# Fitting a helical minibinder to an iron-sulfur cluster biosynthesis protein

How does a helix grip a surface made mostly of loops? The site on this iron-sulfur cluster biosynthesis family protein from Chengkuizengella posed that problem. It mixed greasy side chains with acids, amides and exposed backbone, so a binder had to cover the nonpolar parts while repaying polar groups for any water they lost. Every structure and outcome here was computed, and none was measured in an assay.

The target sequence: MQITITESAKNELMNKVNTDQYYIKLAHDAEGCGCIMSGVAQLWIVDEKDEFDLESNSEPFSILYDSRHEVFFEQEMKLDYIPNKKSFSLSSKQQIYNASMNLYKK

The starting design, an 82-residue minibinder: SMIMESLKEFLDELMEVLEENPSEETFEMALEITEKYFFYFADLLDKSSSKKDREDYKDAQRLLNRTYQRIRQAFAIWLAQQ

Computed backbone of the complex, before any changes:
Amino acid sequence: MQITITESAKNELMNKVNTDQYYIKLAHDAEGCGCIMSGVAQLWIVDEKDEFDLESNSEPFSILYDSRHEVFFEQEMKLDYIPNKKSFSLSSKQQIYNASMNLYKK
Amino acid sequence: SMIMESLKEFLDELMEVLEENPSEETFEMALEITEKYFFYFADLLDKSSSKKDREDYKDAQRLLNRTYQRIRQAFAIWLAQQ
């Protein structure tokens, strides 16, 4: 999984997260949904790498993802930050995964 | 791959039926069929050790997930117009 982090997204993440102590995780969250296919993309701040977590190919830091949820994403995606919306956007050439994401401490 | 080509053709046909016959029943059928094929490929993935086949099954699951989200969006728009 390759994630292009835009300069805007990088700056916001580095301002909000101490990446020496915490990981950033791209989650497929289906909690409160009746079906896993109805899950949503979210950004999480996590203390540690979980058993199923893999590291994306991204710079300047990796983004974790759960290997069991890989098929809910694409191999090549872009993570952006939109300052006037104060939110992140995750997309690919094929689709928008989430147009407005917040960063959640887990 | 033959799996991806056959799946694309099937899903194109499903989307055509949906566009020509929009109804609650047709949208729900399309979601159900797409979900069933998603889990069919999940089962094949769990049982396969072939690296090529596993990548094909994952690609099939990605296409099915994308189609599922497109159907959900179309359903929501259609419901709002009723």

In the starting model, the binder's second helix lay against the target's Ile36, Met37, Val71 and Phe72. Its third helix shared much of that surface and also reached Glu70 and Gln95. Each trial altered the working design, the best one up to that point.

## The second helix and the patch around the target's Val71

Trial 1 put alanine in place of the binder's Thr26, a second-helix residue with no lasting contact with the target. The change was predicted to be neutral. Alanine made no contact either, and the threonine stayed.

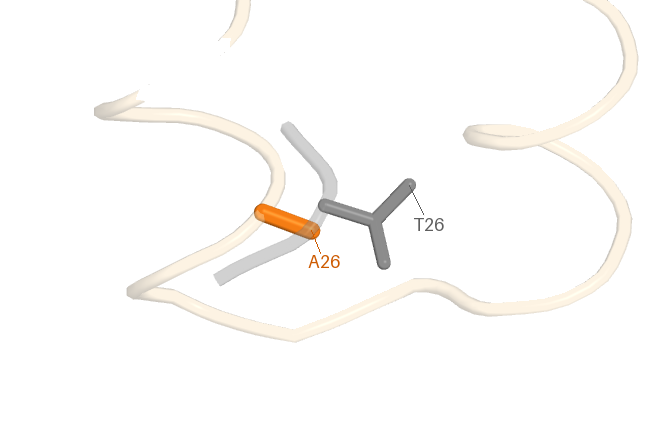
Alanine in place of Thr26, with the old side chain gray and the new one orange; target residues, blue in these close-ups, are too distant to appear. Here and below, any dashes link polar atoms that lie close in one sampled model; the text follows the consensus of the predictions, so the two can differ.

Trial 2 tried lysine in place of Arg62, on the third helix. This arginine formed a salt bridge with the target's Glu70, leaned on Val71 and hydrogen-bonded to the backbone of Phe73. The variant scored far below the working design, and no reliable bound arrangement emerged. Lysine keeps the charge, so the position probably also needed arginine's reach and its flat guanidinium group, which can serve several partners at once.

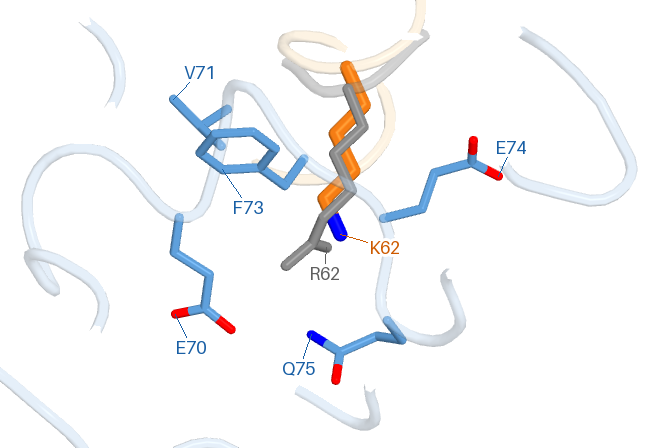
Lysine in place of Arg62, near the target's Glu70, Val71 and Phe73.

Trial 3 combined tyrosine in place of Phe38 with histidine in place of Asn65. The binder's Phe38 nestled against the target's Met37, Val71 and Phe72, and Asn65 rested on that same Phe72. Together the changes were predicted to be strongly deleterious, and the binder could not be placed with confidence. Burying a hydroxyl in a greasy patch may have been costly, but the histidine could equally have been responsible.

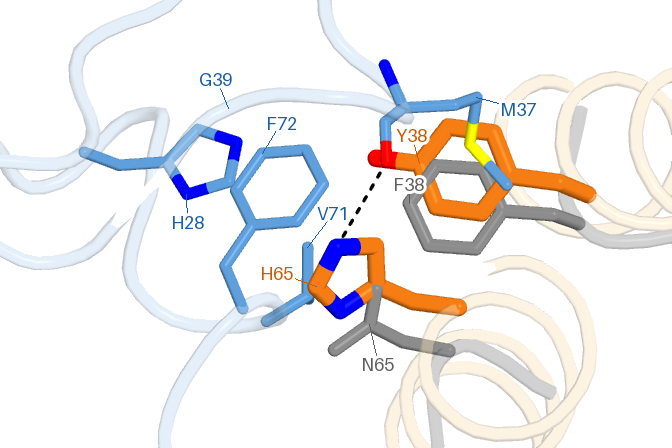
Tyrosine in place of Phe38 and histidine in place of Asn65, by the target's Met37, Val71 and Phe72.

Trial 4 brought glutamate in place of Lys52, which lay clear of the target, and phenylalanine in place of Asn65, the neighbor of the target's Phe72. This pair scored above the working design, and both changes were carried forward. Glu52 stayed out of contact, while the new ring met the target's His28, Met37 and Phe72. The broader packing might have helped, although neither change was tested alone.

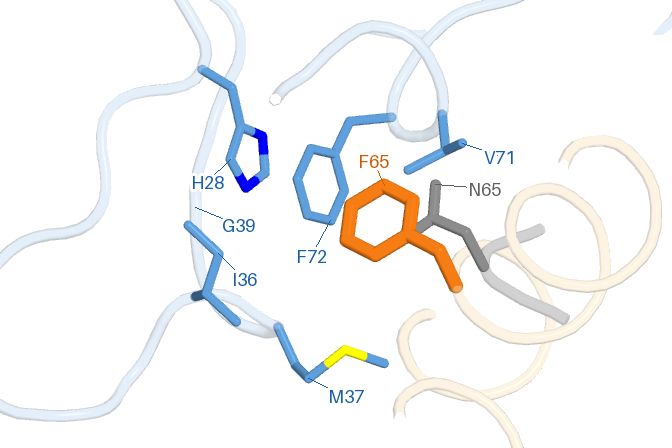
Phenylalanine in place of Asn65, among the target's His28, Met37 and Phe72.

Trial 5 used isoleucine in place of Glu35, which lay against the target's Met37, and arginine in place of Lys58, which paired with Glu70 and rested on Val71. The combination was predicted to be deleterious and was dropped. Arg58 kept lysine's contacts, but Ile35 only grazed Met37. The binder's Tyr68 gained a hydrogen bond to the target's Ser38, while Arg72 left that serine and Gln69 lost its bond to the Met37 backbone. Either change might have shifted the binder along this loop.

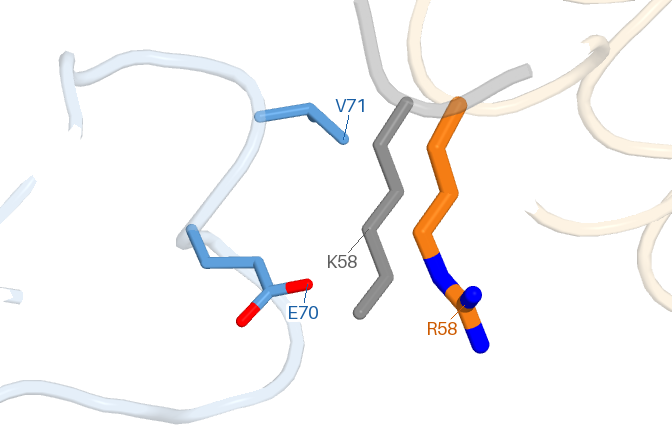
Arginine in place of Lys58, beside the target's Glu70 and Val71.

## The third helix and the target's loops

Trial 6 placed arginine in place of the binder's Gln69, which hydrogen-bonded to the backbone of the target's Met37. This change was predicted to be beneficial and joined the working design. The arginine reached a different loop, bonding to Gln95 and to the backbone of Ile96 and Tyr97, and lying against Tyr97. The binder's Arg72 lost its packing on Ser38. A long side chain rich in hydrogen-bond donors seemed well matched to the loop's exposed carbonyls.

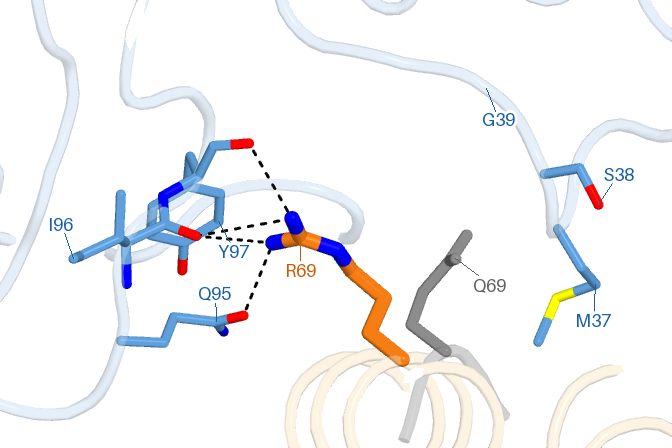
Arginine in place of Gln69, with the target's Met37, Gln95, Ile96 and Tyr97.

Trial 7 tested phenylalanine in place of Tyr68, whose side chain covered the target's Met37. The variant scored about level with the working design, so tyrosine remained. Phenylalanine covered Met37 too, suggesting that the hydroxyl added little.

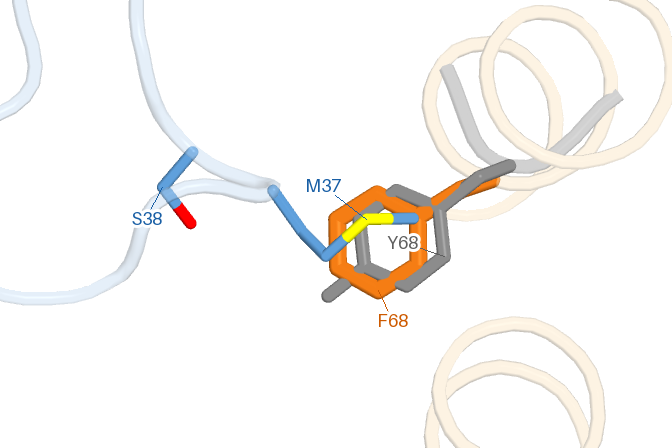
Phenylalanine in place of Tyr68, next to the target's Met37 and Ser38.

Trial 8 introduced glutamate in place of Lys51, which had no stable contact with the target. The variant scored above the working design and replaced it. Glutamate was also out of contact, so the interface offered no explanation. The position lay near the start of the third helix, where negative charge generally suits the helix dipole, and the change may have steadied the binder itself.

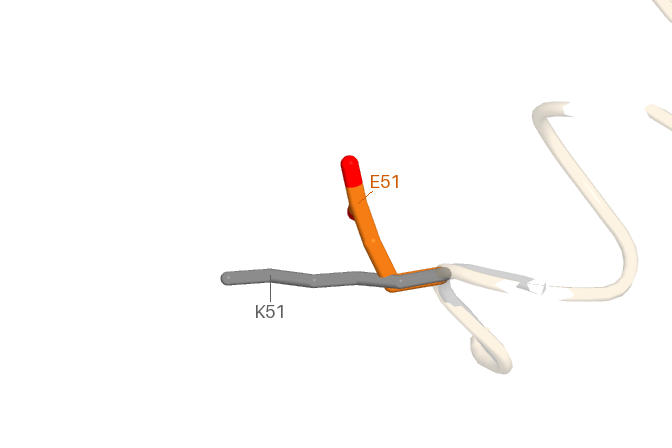
Glutamate in place of Lys51, with no target residue near enough to draw.

Trial 9 had histidine in place of the binder's Arg70, which just brushed the target's Gln94 and Gln95. The prediction was deleterious, and arginine was kept. Histidine made no persistent contact, though losing so faint a touch hardly accounted for the result.

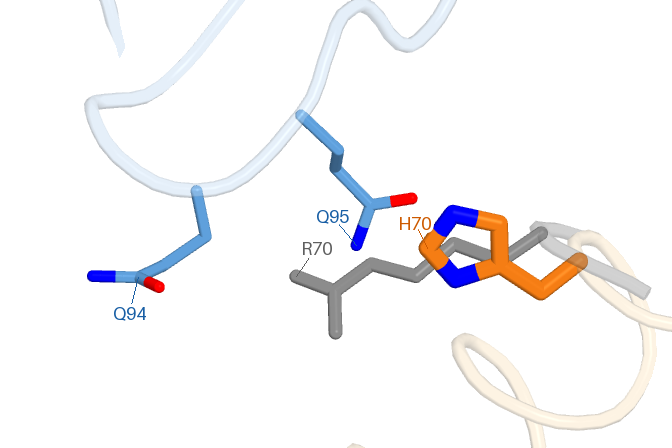
Histidine in place of Arg70, near the target's Gln94 and Gln95.

Trial 10 reversed a charge, with glutamate in place of the binder's Arg72, by then hydrogen-bonded to the target's Ser38. This was predicted to be neutral and was not adopted. Glutamate scarcely reached the serine, so that bond was probably dispensable.

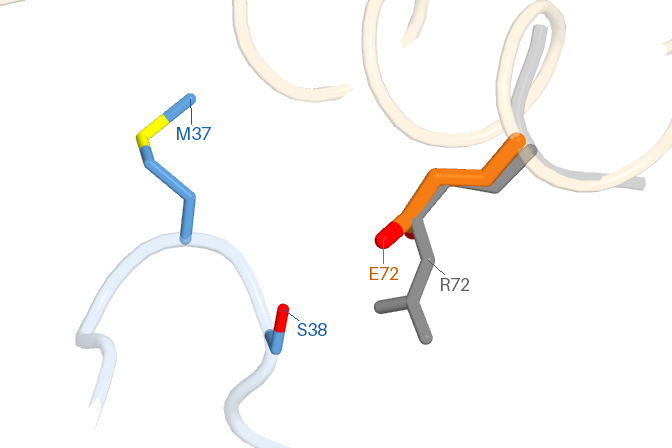
Glutamate in place of Arg72, near the target's Met37 and Ser38.

## The target's Glu70 and Gln95 flanks

Trial 11 put asparagine in place of Lys58, which lay along the target's Glu70 and Val71 and formed a salt bridge with the glutamate. The variant scored far below the working design. Asparagine lost Glu70 and only skimmed Val71. Short and uncharged, it apparently could replace neither lysine's charged tip nor its hydrocarbon stem.

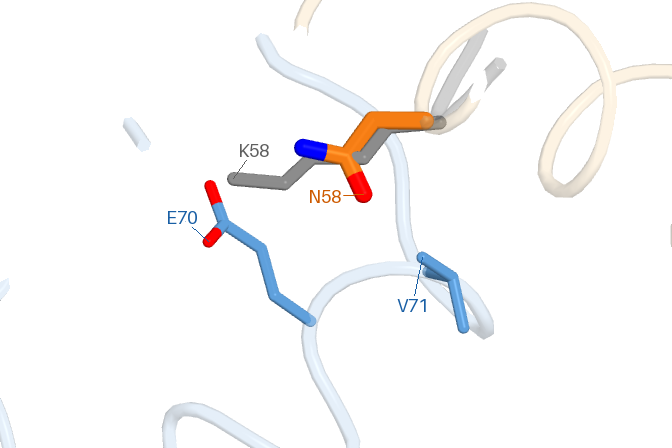
Asparagine in place of Lys58, facing the target's Glu70 and Val71.

Trial 12 tried lysine in place of Arg69, the binder's link to the target's Gln95, Ile96 and Tyr97. The change was predicted to be deleterious. Lysine held on to Gln95 but gave up the backbone bonds and the packing on Tyr97, and the binder's Lys58 no longer packed against Glu70. Arginine's advantage therefore seemed to lie in its shape and spread of donors, beyond its charge.

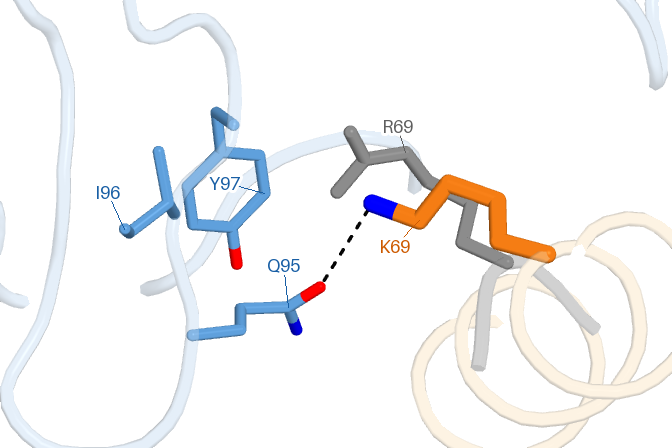
Lysine in place of Arg69, beside the target's Gln95, Ile96 and Tyr97.

Trial 13 paired tyrosine in place of Lys58, the partner of the target's Glu70 and Val71, with asparagine in place of Arg70, at the fringe of Gln94 and Gln95. The pair scored far below the working design. Tyr58 lay on Val71 and bonded to its backbone, Asn70 lost touch with the target, and the binder's Arg72 settled against Ser38. However, neither position 58 nor Arg62 now formed a salt bridge with the target's Glu70. That loss was a plausible cause, though the asparagine may have contributed.

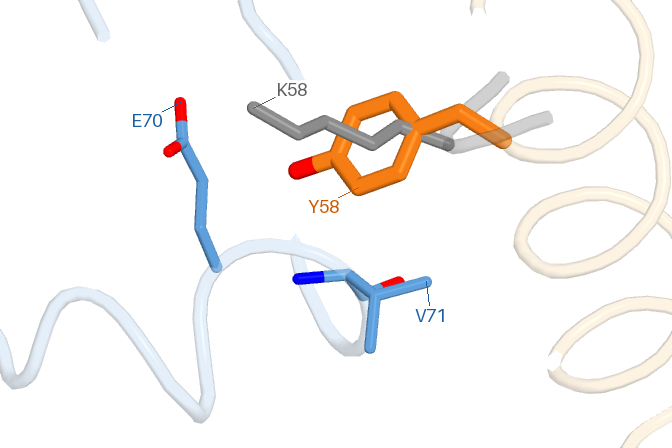
Tyrosine in place of Lys58, by the target's Glu70 and Val71.

## Around the target's Phe72 and the edges of the site

Trial 14 combined methionine in place of Phe65, which touched the target's His28, Met37 and Phe72, with lysine in place of Arg70, which lightly touched Gln94 and Gln95. The predicted effect was strongly deleterious. Met65 kept Met37 and Phe72 but missed His28, and Lys70 made no lasting contact. The binder's Arg69 traded its backbone bonds to Ile96 and Tyr97 for one to the target's Phe72. Displacing that arginine may have been the cost, whichever change caused it.

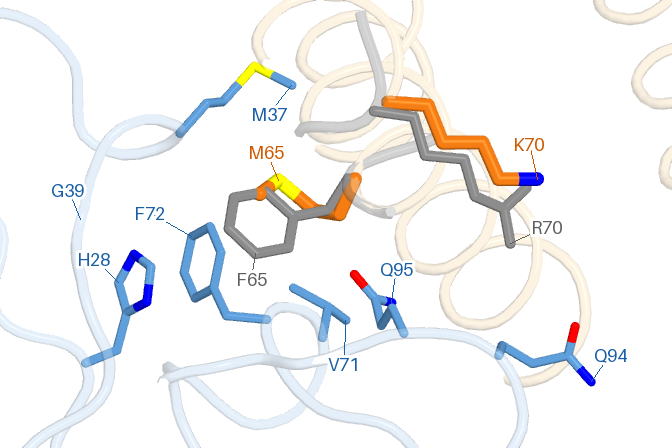
Methionine in place of Phe65 and lysine in place of Arg70, with the target's His28, Met37, Phe72, Gln94 and Gln95.

Trial 15 brought leucine in place of Ala60, which was out of contact, and asparagine in place of Phe65, the ring against the target's His28, Met37 and Phe72. The pair was predicted to be beneficial, and both changes were kept, restoring the original residue at 65. Asn65 now both rested on Phe72 and hydrogen-bonded to its backbone. The binder's Arg72 regained its packing on Ser38, while Arg62 lost its bond to the Phe73 backbone. Leu60 did not engage the target but might have firmed up the binder's fold. The credit could not be divided, but a ring at 65 was evidently not required.

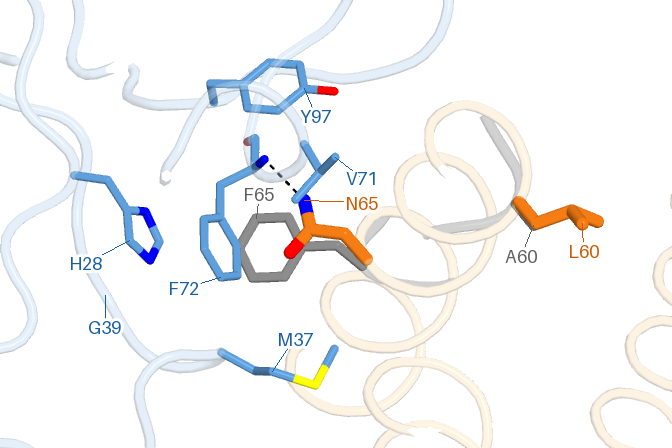
Asparagine in place of Phe65 and leucine in place of Ala60, with the target's His28, Met37 and Phe72.

Trial 16 used glutamate in place of Asp56, a third-helix residue with no regular target contact. It scored about the same as the working design, and aspartate stayed. The longer acid found no partner on the target either.

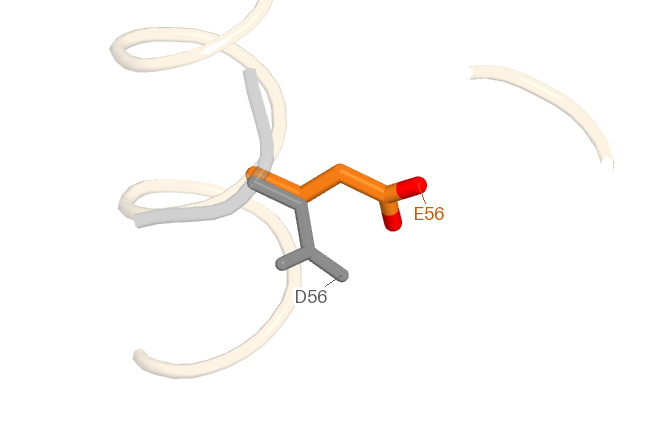
Glutamate in place of Asp56, with no target residue close enough to show.

Trial 17 tested tyrosine in place of the binder's Arg70, which at this point only grazed the target's Gln95. The variant scored below the working design. Tyrosine grazed Gln95 as well, so the contacts left the preference for arginine unexplained.

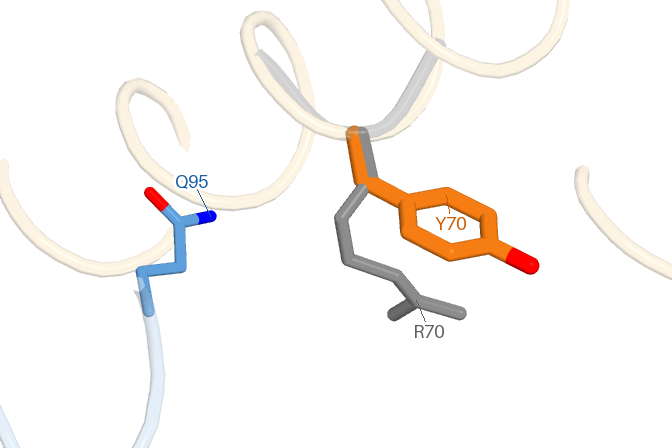
Tyrosine in place of Arg70, near the target's Gln95.

Trial 18 joined threonine in place of Arg62 with arginine in place of Tyr68. Arg62 formed a salt bridge with the target's Glu70 and lay against Val71 and Gln75, while Tyr68 covered Met37. The pair was predicted to be severely deleterious, yielding no dependable model of the complex. Losing Arg62 might have sufficed, given trial 2, but a charge beside Met37 could have added to the damage.

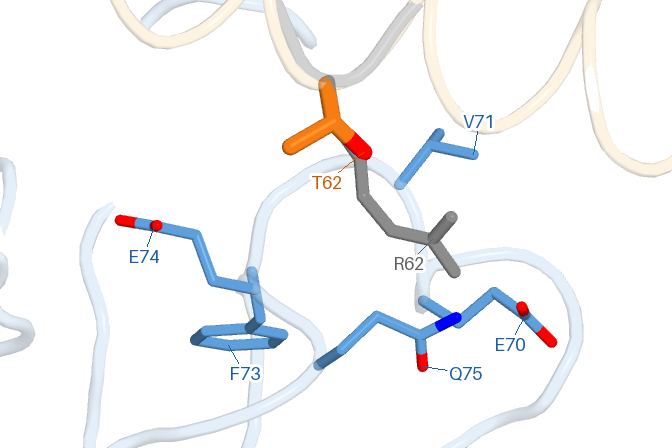
Threonine in place of Arg62, laid onto the earlier design's pose near the target's Glu70, Val71 and Gln75.

## The whole interface

The best design was the one from trial 15. It carried glutamate in place of both Lys51 and Lys52, leucine in place of Ala60, and arginine in place of Gln69. It scored far above the starting design, with a confidently predicted interface.

Its sequence: SMIMESLKEFLDELMEVLEENPSEETFEMALEITEKYFFYFADLLDKSSSEEDREDYKDLQRLLNRTYRRIRQAFAIWLAQQ

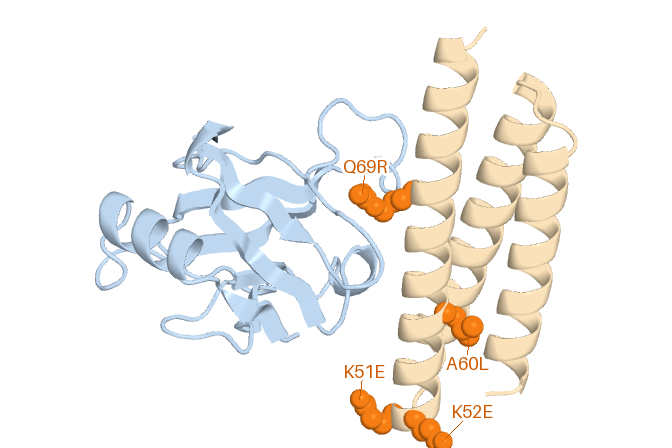
The final complex, with the target pale blue, the binder pale orange and the side chains that differ from the start as orange spheres.

So what did this target want? The predictions favored long, positively charged side chains at both flanks of a nonpolar center. At the target's Glu70 and Val71, they favored the binder's Lys58 and Arg62. At the loop from Gln95 to Tyr97, they favored Arg69, whose guanidinium could engage the backbone, with Arg66 lying alongside.

In the center, the best model kept the binder's Phe38 against the target's Met37, Val71 and Phe72, Phe39 against Ile36, and Glu35 against Met37. Either tyrosine or phenylalanine served at 68. Position 65 accommodated a ring, but the top design used a small amide bonded to the target's backbone. Away from the interface, the predictions favored glutamate at 51, while Glu52 and Leu60 were only ever tested alongside another change.

The predictions argued against lysine as a stand-in for arginine at 62 or 69, against a short uncharged residue at 58, and against giving up the salt bridges to the target's Glu70. They also favored leaving the binder's Arg70 alone, slight as its contacts were.